Interviewer: The target is a PadR family transcriptional regulator from the Terrabacteria group: MNTQFKKGVLELIVLKAIVSDDLYGYQLVSRINEVIQVNEGTIYPLLKRLSNDRLLESYLKESTEGPPRKYYHITSLGLERYDALLSEWTDFSDSVNAYLKGVE

The starting minibinder is: SFVRVTEELMKLVKNIKLSSAYMQEFRKVFLKFLEKELKKAKKYEKKHGLPSKKQTRKFADYLMVMNDKNFMDFLKKAANN

Predicted starting complex, target first:
């Protein structure tokens, strides 16, 4: 998949990663790198934007292995955003792929 | 024909109704990709003639959105961490 396409869906990928469980920054970067190559310089500005838009909330959680970790939790508004993005992306990709599957 | 497939796909993509700014930006990026592929397809067909049915099938599979296995598995898989 073209790197430009991966960047275009990065918000969806980040929201998906947090939907099931709250994650701290390192976990999130690691989780996303399983599907696309990204660095902290790309991920953390997006997390800040999503938090400013109130799609995510952050909190500090105590850690036995160092200073408290900053966890990200998806808000009700964030879940609505995620569902809308996933639905529209799915409809778009299904339309494109249905045409292409019919090509001889 | 790679050219016909690409042109028909671009027309389809332009006509899909999208309401989110996120998806409108993704469409813009995808159309730019298809424009580059159209240029390559025209050059190929001028040099080699029309592709075979097998070649056309492979080209269509290449154009499919998000057919990367790792990415599709991620979207379907529950996060357990």
């Amino acid at each position: 998949m073209n790197t430009q396409f991966k960047k275009g869906v990065l918000e969806l990928i980040v929201l998906k990663a947090i939907v099931s469980d709250d994650l701290y920054g390192y976990q999130l970067v690691s989780r996303i790198n399983e599907v696309i190559q990204v660095n902290e310089g790309t991920i953390y500005p997006l997390l800040k934007r999503l938090s400013n838009d109130r799609l995510l909330e952050s909190y500090l959680k105590e850690s036995t292995e160092g200073p408290p970790r900053k966890y990200y939790h998806i808000t009700s508004l964030g879940l609505e955003r995620y569902d809308a993005l996933l639905s529209e992306w799915t409809d778009f990709s299904d339309s494109v792929n249905a045409y292409l599957k019919g090509v001889e | 024909s790679f050219v016909r497939v690409t042109e028909e796909l671009m027309k389809l993509v332009k006509n899909i109704k999208l309401s989110s700014a996120y998806m409108q930006e993704f469409r813009k990026v995808f159309l730019k990709f298809l424009e580059k592929e159209l240029k390559k397809a025209k050059k190929y067909e001028k040099k080699h003639g029309l592709p075979s049915k097998k070649q056309t099938r492979k080209f269509a599979d290449y154009l499919m959105v998000m057919n990367d296995k790792n990415f599709m598995d991620f979207l379907k898989k529950a996060a357990n961490n």

Every structure and binding outcome here is predicted, and none is measured.

The first edit is Thr56Phe, where binder Thr56 only grazes target Val103 and Glu104. Which binds more strongly, this design or the parent, meaning the best so far?

Designer: Neither; they look equivalent in the predictions. Phenylalanine rests more fully against both target residues, but binder Ala60 loses contact with target Leu100 and Val103, possibly cancelling the gain. Only improvements carry forward, so the parent stays.

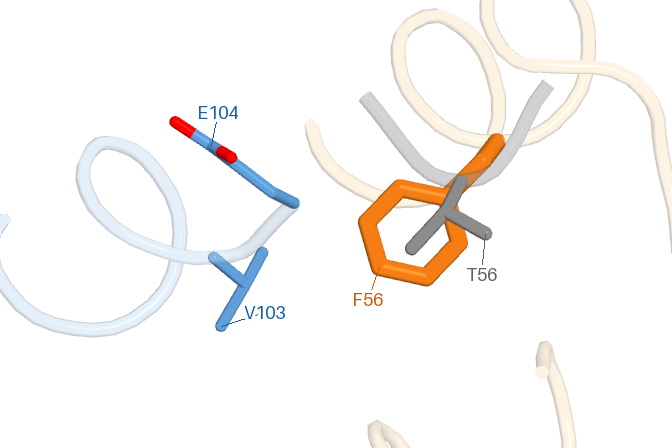
Thr56Phe beside target Val103 and Glu104, with the old side chain gray, the new one orange and target residues blue. Dashes in these pictures mark polar contacts in a single prediction; some don't hold up in repeat predictions, and the text doesn't count them.

Interviewer: Binder Met23 touches target Glu88, Trp89 and Phe92, while binder Ala78 has no consistent partner. Where does Met23Glu with Ala78His land?

Designer: Far below the parent in predicted binding, with no reliable placement on the target. A negative charge beside aromatic rings and target Glu88 is a plausible cause, though neither edit is isolated.

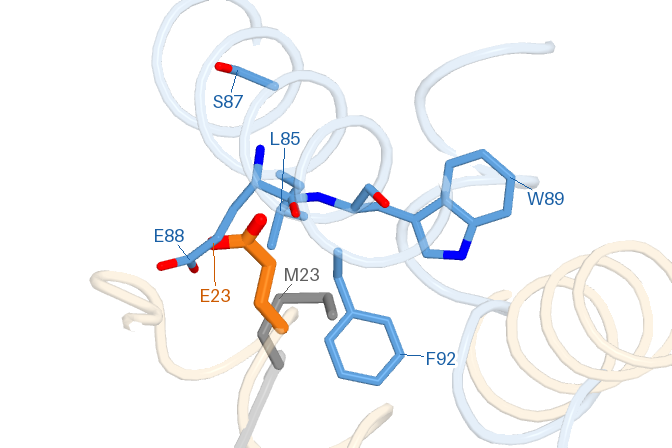
Met23Glu, laid onto the parent's pose, near target Glu88, Trp89 and Phe92.

Interviewer: Thr56Met again replaces the threonine brushing target Val103 and Glu104. How well does this design bind?

Designer: About as well as before, by prediction. Methionine lies against both residues, suggesting that extra contact with the target's tail is worth little.

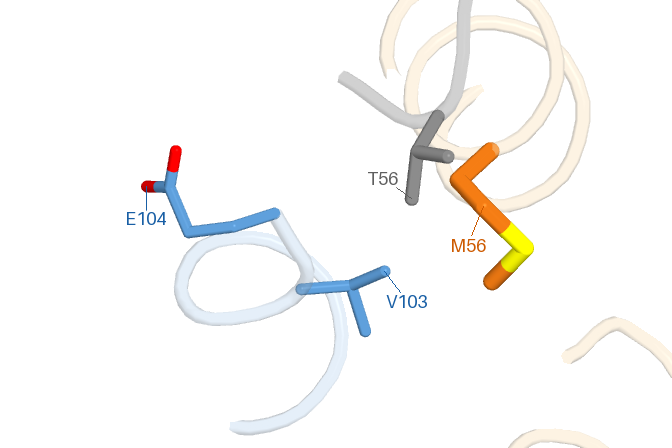
Thr56Met beside target Val103 and Glu104.

Interviewer: Binder Leu9 meets target Val96, Tyr99 and Leu100, and binder Leu63 shares that Leu100. Does binding get worse or better with Leu9Val and Leu63Ala?

Designer: Far worse, the prediction says, and no dependable pose emerges. Shortening both leucines probably hollows out a hydrophobic cluster, but their contributions cannot be separated.

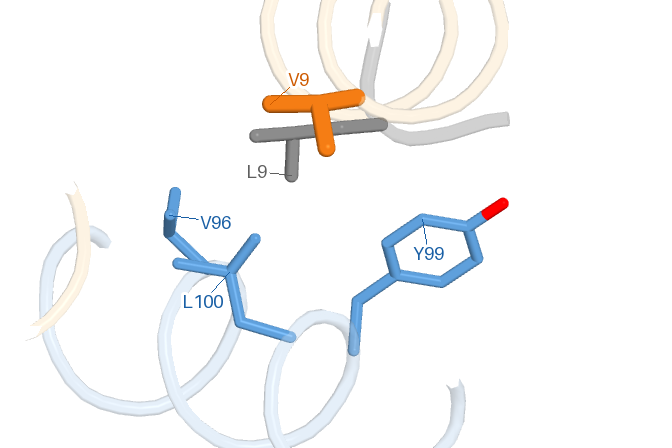
Leu9Val with target Val96, Tyr99 and Leu100.

Interviewer: Characterise the effect of Leu9Lys, at that same first-helix position facing target Val96, Tyr99 and Leu100.

Designer: Very unfavourable: predicted binding suffers greatly, and the pose is uncertain. Burying a charge in this nonpolar patch is likely too costly.

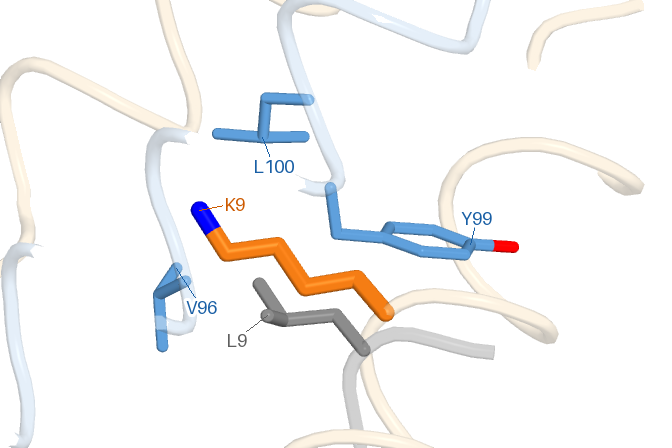
Leu9Lys with target Val96, Tyr99 and Leu100.

Interviewer: Leu9Met replaces the same leucine, together with Phe74Tyr, whose original ring touches target Ile13, Lys16, Ala17, Arg31 and Val35. Does the binder attach better?

Designer: No, it is expected to attach about as before. Methionine keeps the leucine's partners, apparently a tolerable hydrophobic substitute. Tyrosine hydrogen-bonds to the backbone of target Ile13 and Ala17 but loses Arg31.

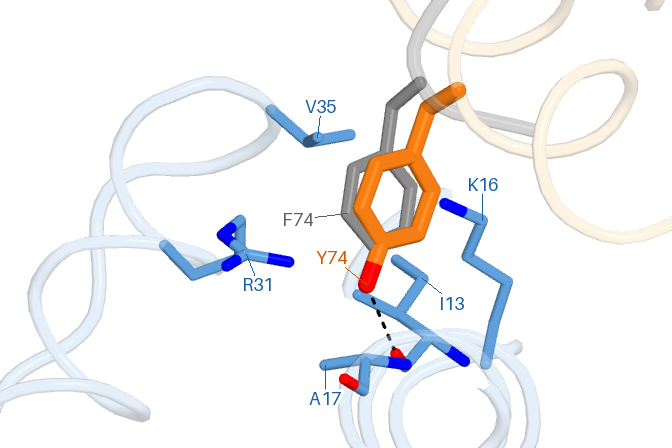
Phe74Tyr among target Ile13, Lys16, Ala17, Arg31 and Val35.

Interviewer: Asn81His changes the binder's terminal residue, which has no lasting target contact. Which is stronger, this design or the parent?

Designer: Neither; their predicted binding looks equivalent. Histidine reaches target Val19, but a contact from a chain end may be too loose to matter.

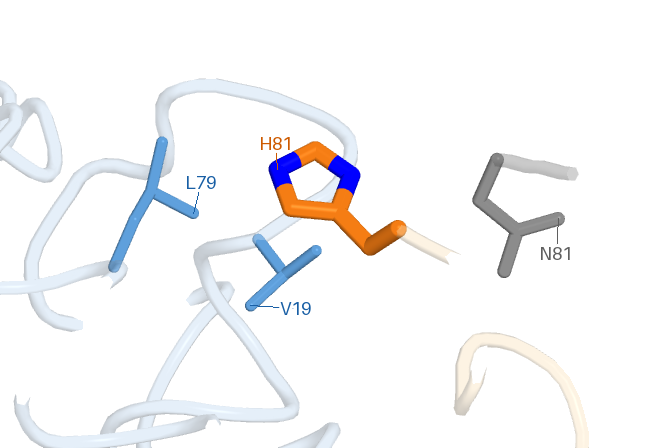
Asn81His near target Val19 and Leu79, with the parent laid onto the new pose.

Interviewer: Binder Phe33 touches target Phe5. Binder Val65 touches target Trp89 and Val96, its backbone hydrogen-bonding to Asn97. Where does Phe33Tyr with Val65Leu land?

Designer: On par with the parent, as modelled. Tyrosine keeps target Phe5, while leucine trades target Trp89 for Met1, Phe5, Phe92 and Ser93. Touching more residues need not help.

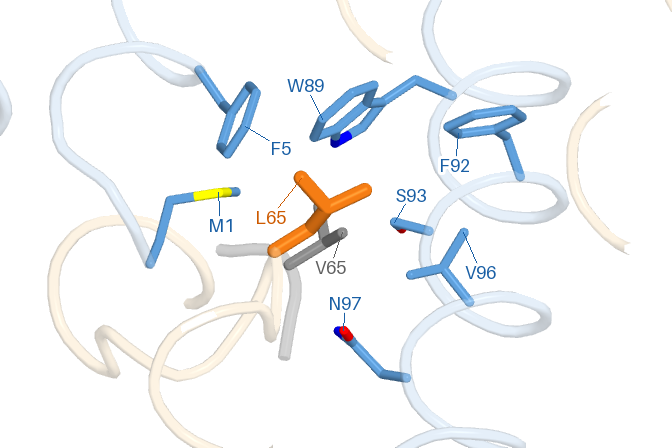
Val65Leu among target Met1, Phe5, Trp89, Phe92 and Val96.

Interviewer: In the binder's second helix, Phe26 sits against target Phe5, Gly8, Val9 and Phe92. After Phe26Met, how well does it bind?

Designer: Better, according to the prediction, so this becomes the parent. The pose shifts: methionine meets target Trp89 and Phe92, binder Ala21 and Tyr22 reach target Phe5, and Tyr22 moves its hydrogen bond from the backbone of target Gly8 to that of Leu85. A flexible side chain may let the helix settle more comfortably.

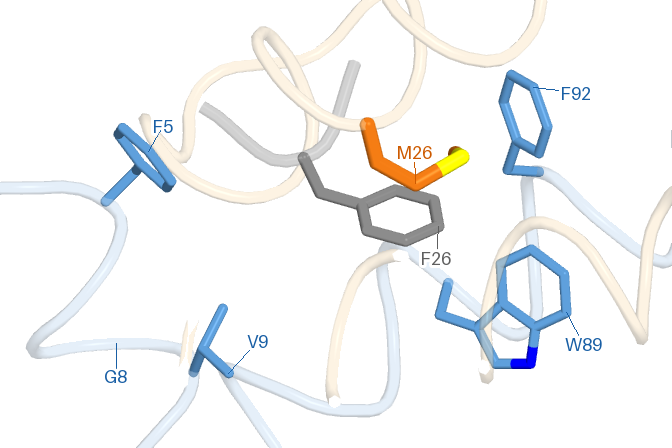
Phe26Met among target Phe5, Gly8, Val9, Trp89 and Phe92.

Interviewer: In this pose, binder Phe74 touches target Phe5 and Val9. Is binding worse or better with Phe74Ile?

Designer: It is predicted to be worse. Isoleucine keeps only target Phe5, which loses binder Ala21 and Ala78. The smaller, branched side chain probably covers this patch less well than a ring.

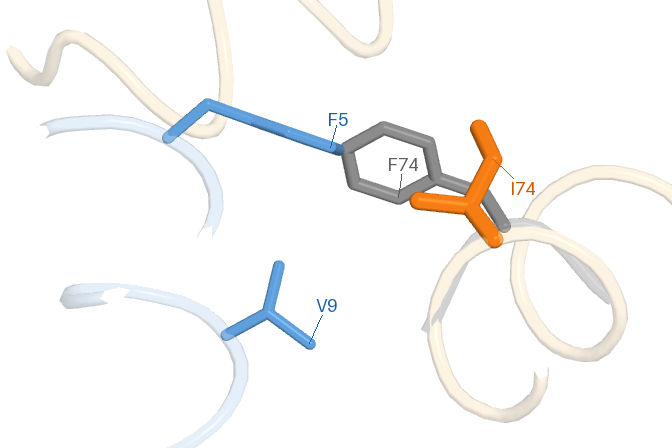
Phe74Ile beside target Phe5 and Val9.

Interviewer: In a binder loop, Ile16 touches target Phe92, and Ser20 hydrogen-bonds to target Glu88 through both side chain and backbone. Characterise Ile16Met with Ser20Met.

Designer: Favourable: computed binding improves, and both edits join the parent. Met16 adds target Ser95. Met20 gives up the side-chain bond, keeps the backbone one and lies along target Ala84, Leu85 and Glu88. Broader nonpolar coverage may explain the gain, though neither edit can take sole credit.

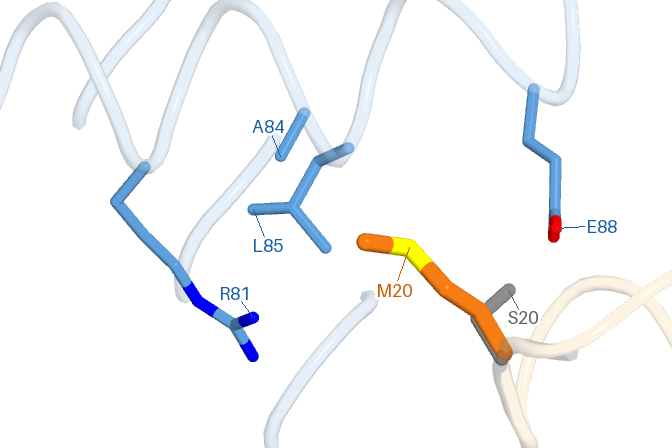
Ser20Met near target Arg81, Ala84, Leu85 and Glu88.

Interviewer: Leu63, in the binder's third helix, leans on target Leu100. Where does Leu63Asn land?

Designer: Below the parent in predicted binding. The binder shifts, asparagine meets target Met1 instead, and binder Leu9 also loses target Leu100. A polar amide seems unable to hold this hydrophobic cluster together.

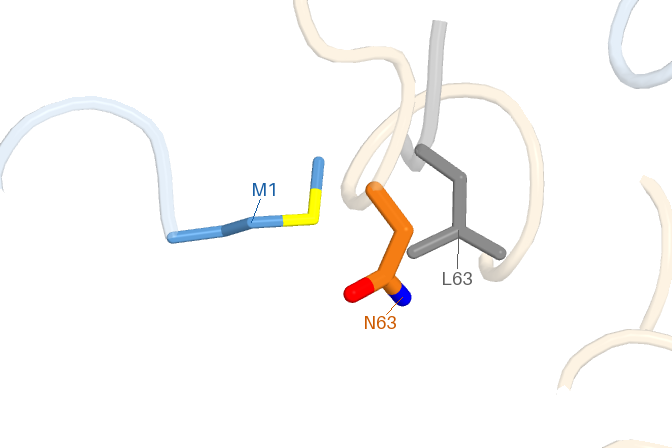
Leu63Asn near target Met1, with the parent laid onto the new pose.

Interviewer: Binder Tyr22 touches target Phe5, Val9, Leu12 and Leu85, and hydrogen-bonds to Leu85's backbone. After Tyr22Val, how well does it bind?

Designer: Far less well, by prediction. In a shifted pose, valine touches only target Gly8 and Leu85. Losing the ring's reach and the hydrogen bond probably removes an anchor.

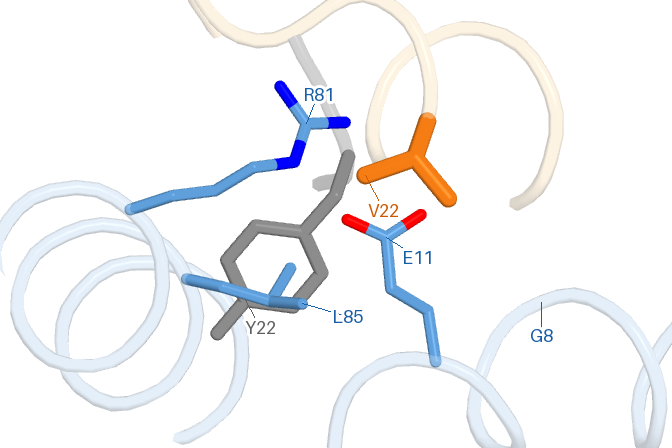
Tyr22Val near target Gly8, Glu11, Arg81 and Leu85, with the parent laid onto the new pose.

Interviewer: Leu63Phe puts a ring where leucine meets target Leu100. Does binding get worse or better?

Designer: Much worse, as computed. The ring still reaches Leu100, but the pose moves, separating binder Leu9 from that residue and binder Leu18 from target Phe92. Shape appears to matter here as well as hydrophobicity.

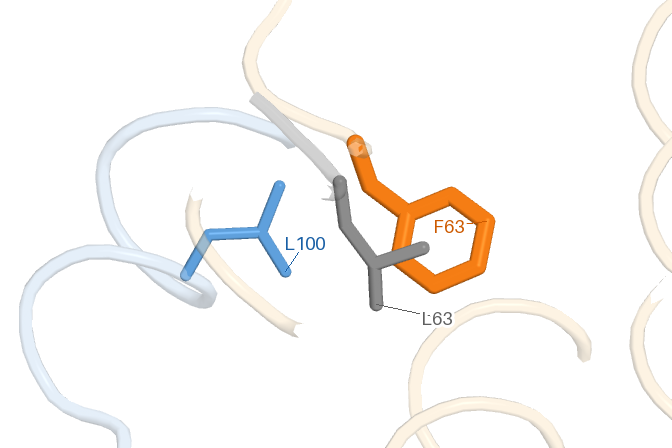
Leu63Phe beside target Leu100.

Interviewer: Asn67, in the binder's third helix, touches target Val96. Characterise the effect of Asn67Met.

Designer: Favourable: predicted binding improves, making this the parent. Methionine spans target Trp89, Phe92, Ser93 and Val96, while binder Met26 relinquishes the two aromatic residues. A long nonpolar chain probably suits this surface better than an amide.

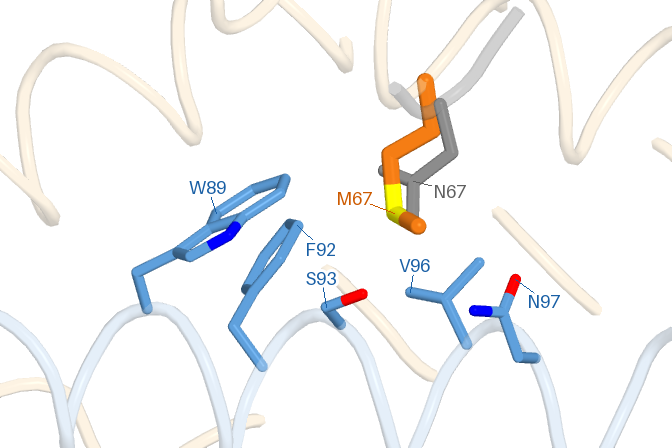
Asn67Met among target Trp89, Phe92, Ser93 and Val96.

Interviewer: Binder Thr56 skims target Val103 and Glu104, and binder Leu75 contacts target Val9 and Ile36. After Thr56Asp with Leu75Tyr, does it attach better?

Designer: No, it is predicted to attach far less well. Both positions keep their partners, so the contacts do not explain the drop. Aspartate might repel target Glu104, or tyrosine might crowd its site.

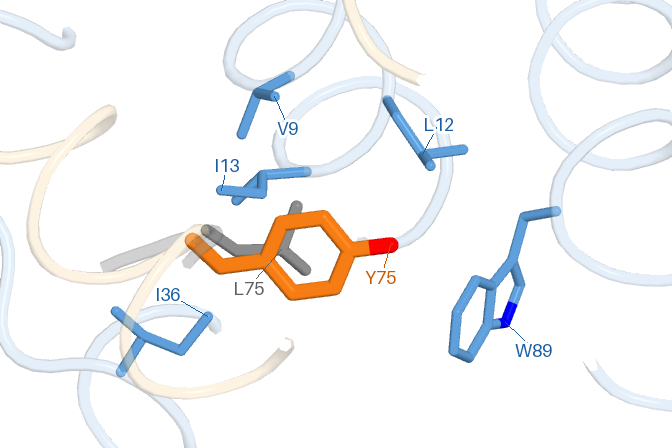
Leu75Tyr among target Val9, Leu12, Ile13, Ile36 and Trp89.

Interviewer: Tyr22Phe removes the hydroxyl from the binder ring lying against target Phe5, Val9, Leu12 and Leu85. Which binds more strongly, this design or the parent?

Designer: The parent, by a wide predicted margin. Phenylalanine keeps target Val9, Leu12 and Leu85 but loses Phe5 and the hydrogen bond. Together with the valine result, this suggests the hydroxyl is central to the anchor.

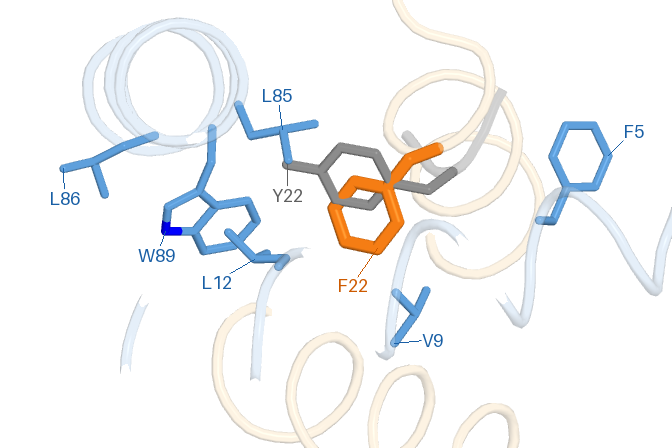
Tyr22Phe among target Phe5, Val9, Leu12 and Leu85.

Interviewer: Which design is best overall?

Designer: The one carrying Phe26Met, Ile16Met, Ser20Met and Asn67Met. It is predicted to bind far better than the start, with a confidently modelled interface: SFVRVTEELMKLVKNMKLSMAYMQEMRKVFLKFLEKELKKAKKYEKKHGLPSKKQTRKFADYLMVMMDKNFMDFLKKAANN

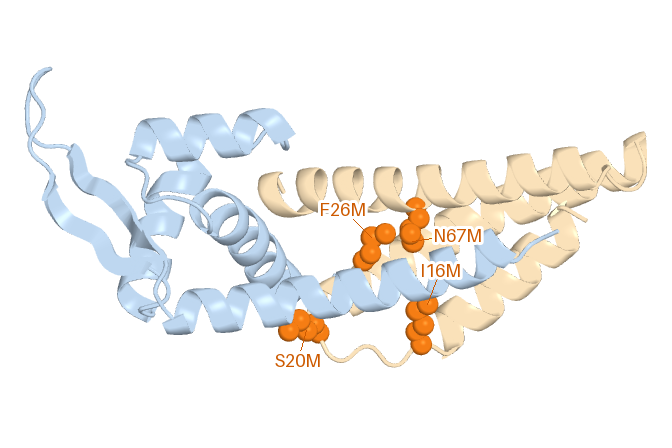
The final complex, with the target pale blue, the binder pale orange and side chains that differ from the start as orange spheres.

Interviewer: What does this target want from a binder?

Designer: The predictions favour well-fitted hydrophobic cover along the target helix bearing Leu85, Trp89, Phe92, Val96 and Leu100. On the binder, that means flexible methionines at 23 and 67, at 16 and 20 as a pair, and at 26, although that one ends without direct contact. Leucine suits binder positions 9 and 63 around target Leu100, and methionine also seems tolerated at 9.

They also favour binder Tyr22 with its hydrogen bond to the target backbone, and binder Phe74 over target Phe5 and Val9. Hydrogen bonds from the binder's loop to target Glu88 persist in the best design.

They argue against lysine at binder position 9, a polar or bulkier residue at 63, and losing the hydroxyl at 22. Paired edits cast less certain doubt on acids at 23 and 56 and tyrosine at 75. Extra contact from positions 56 or 81 brings no predicted gain.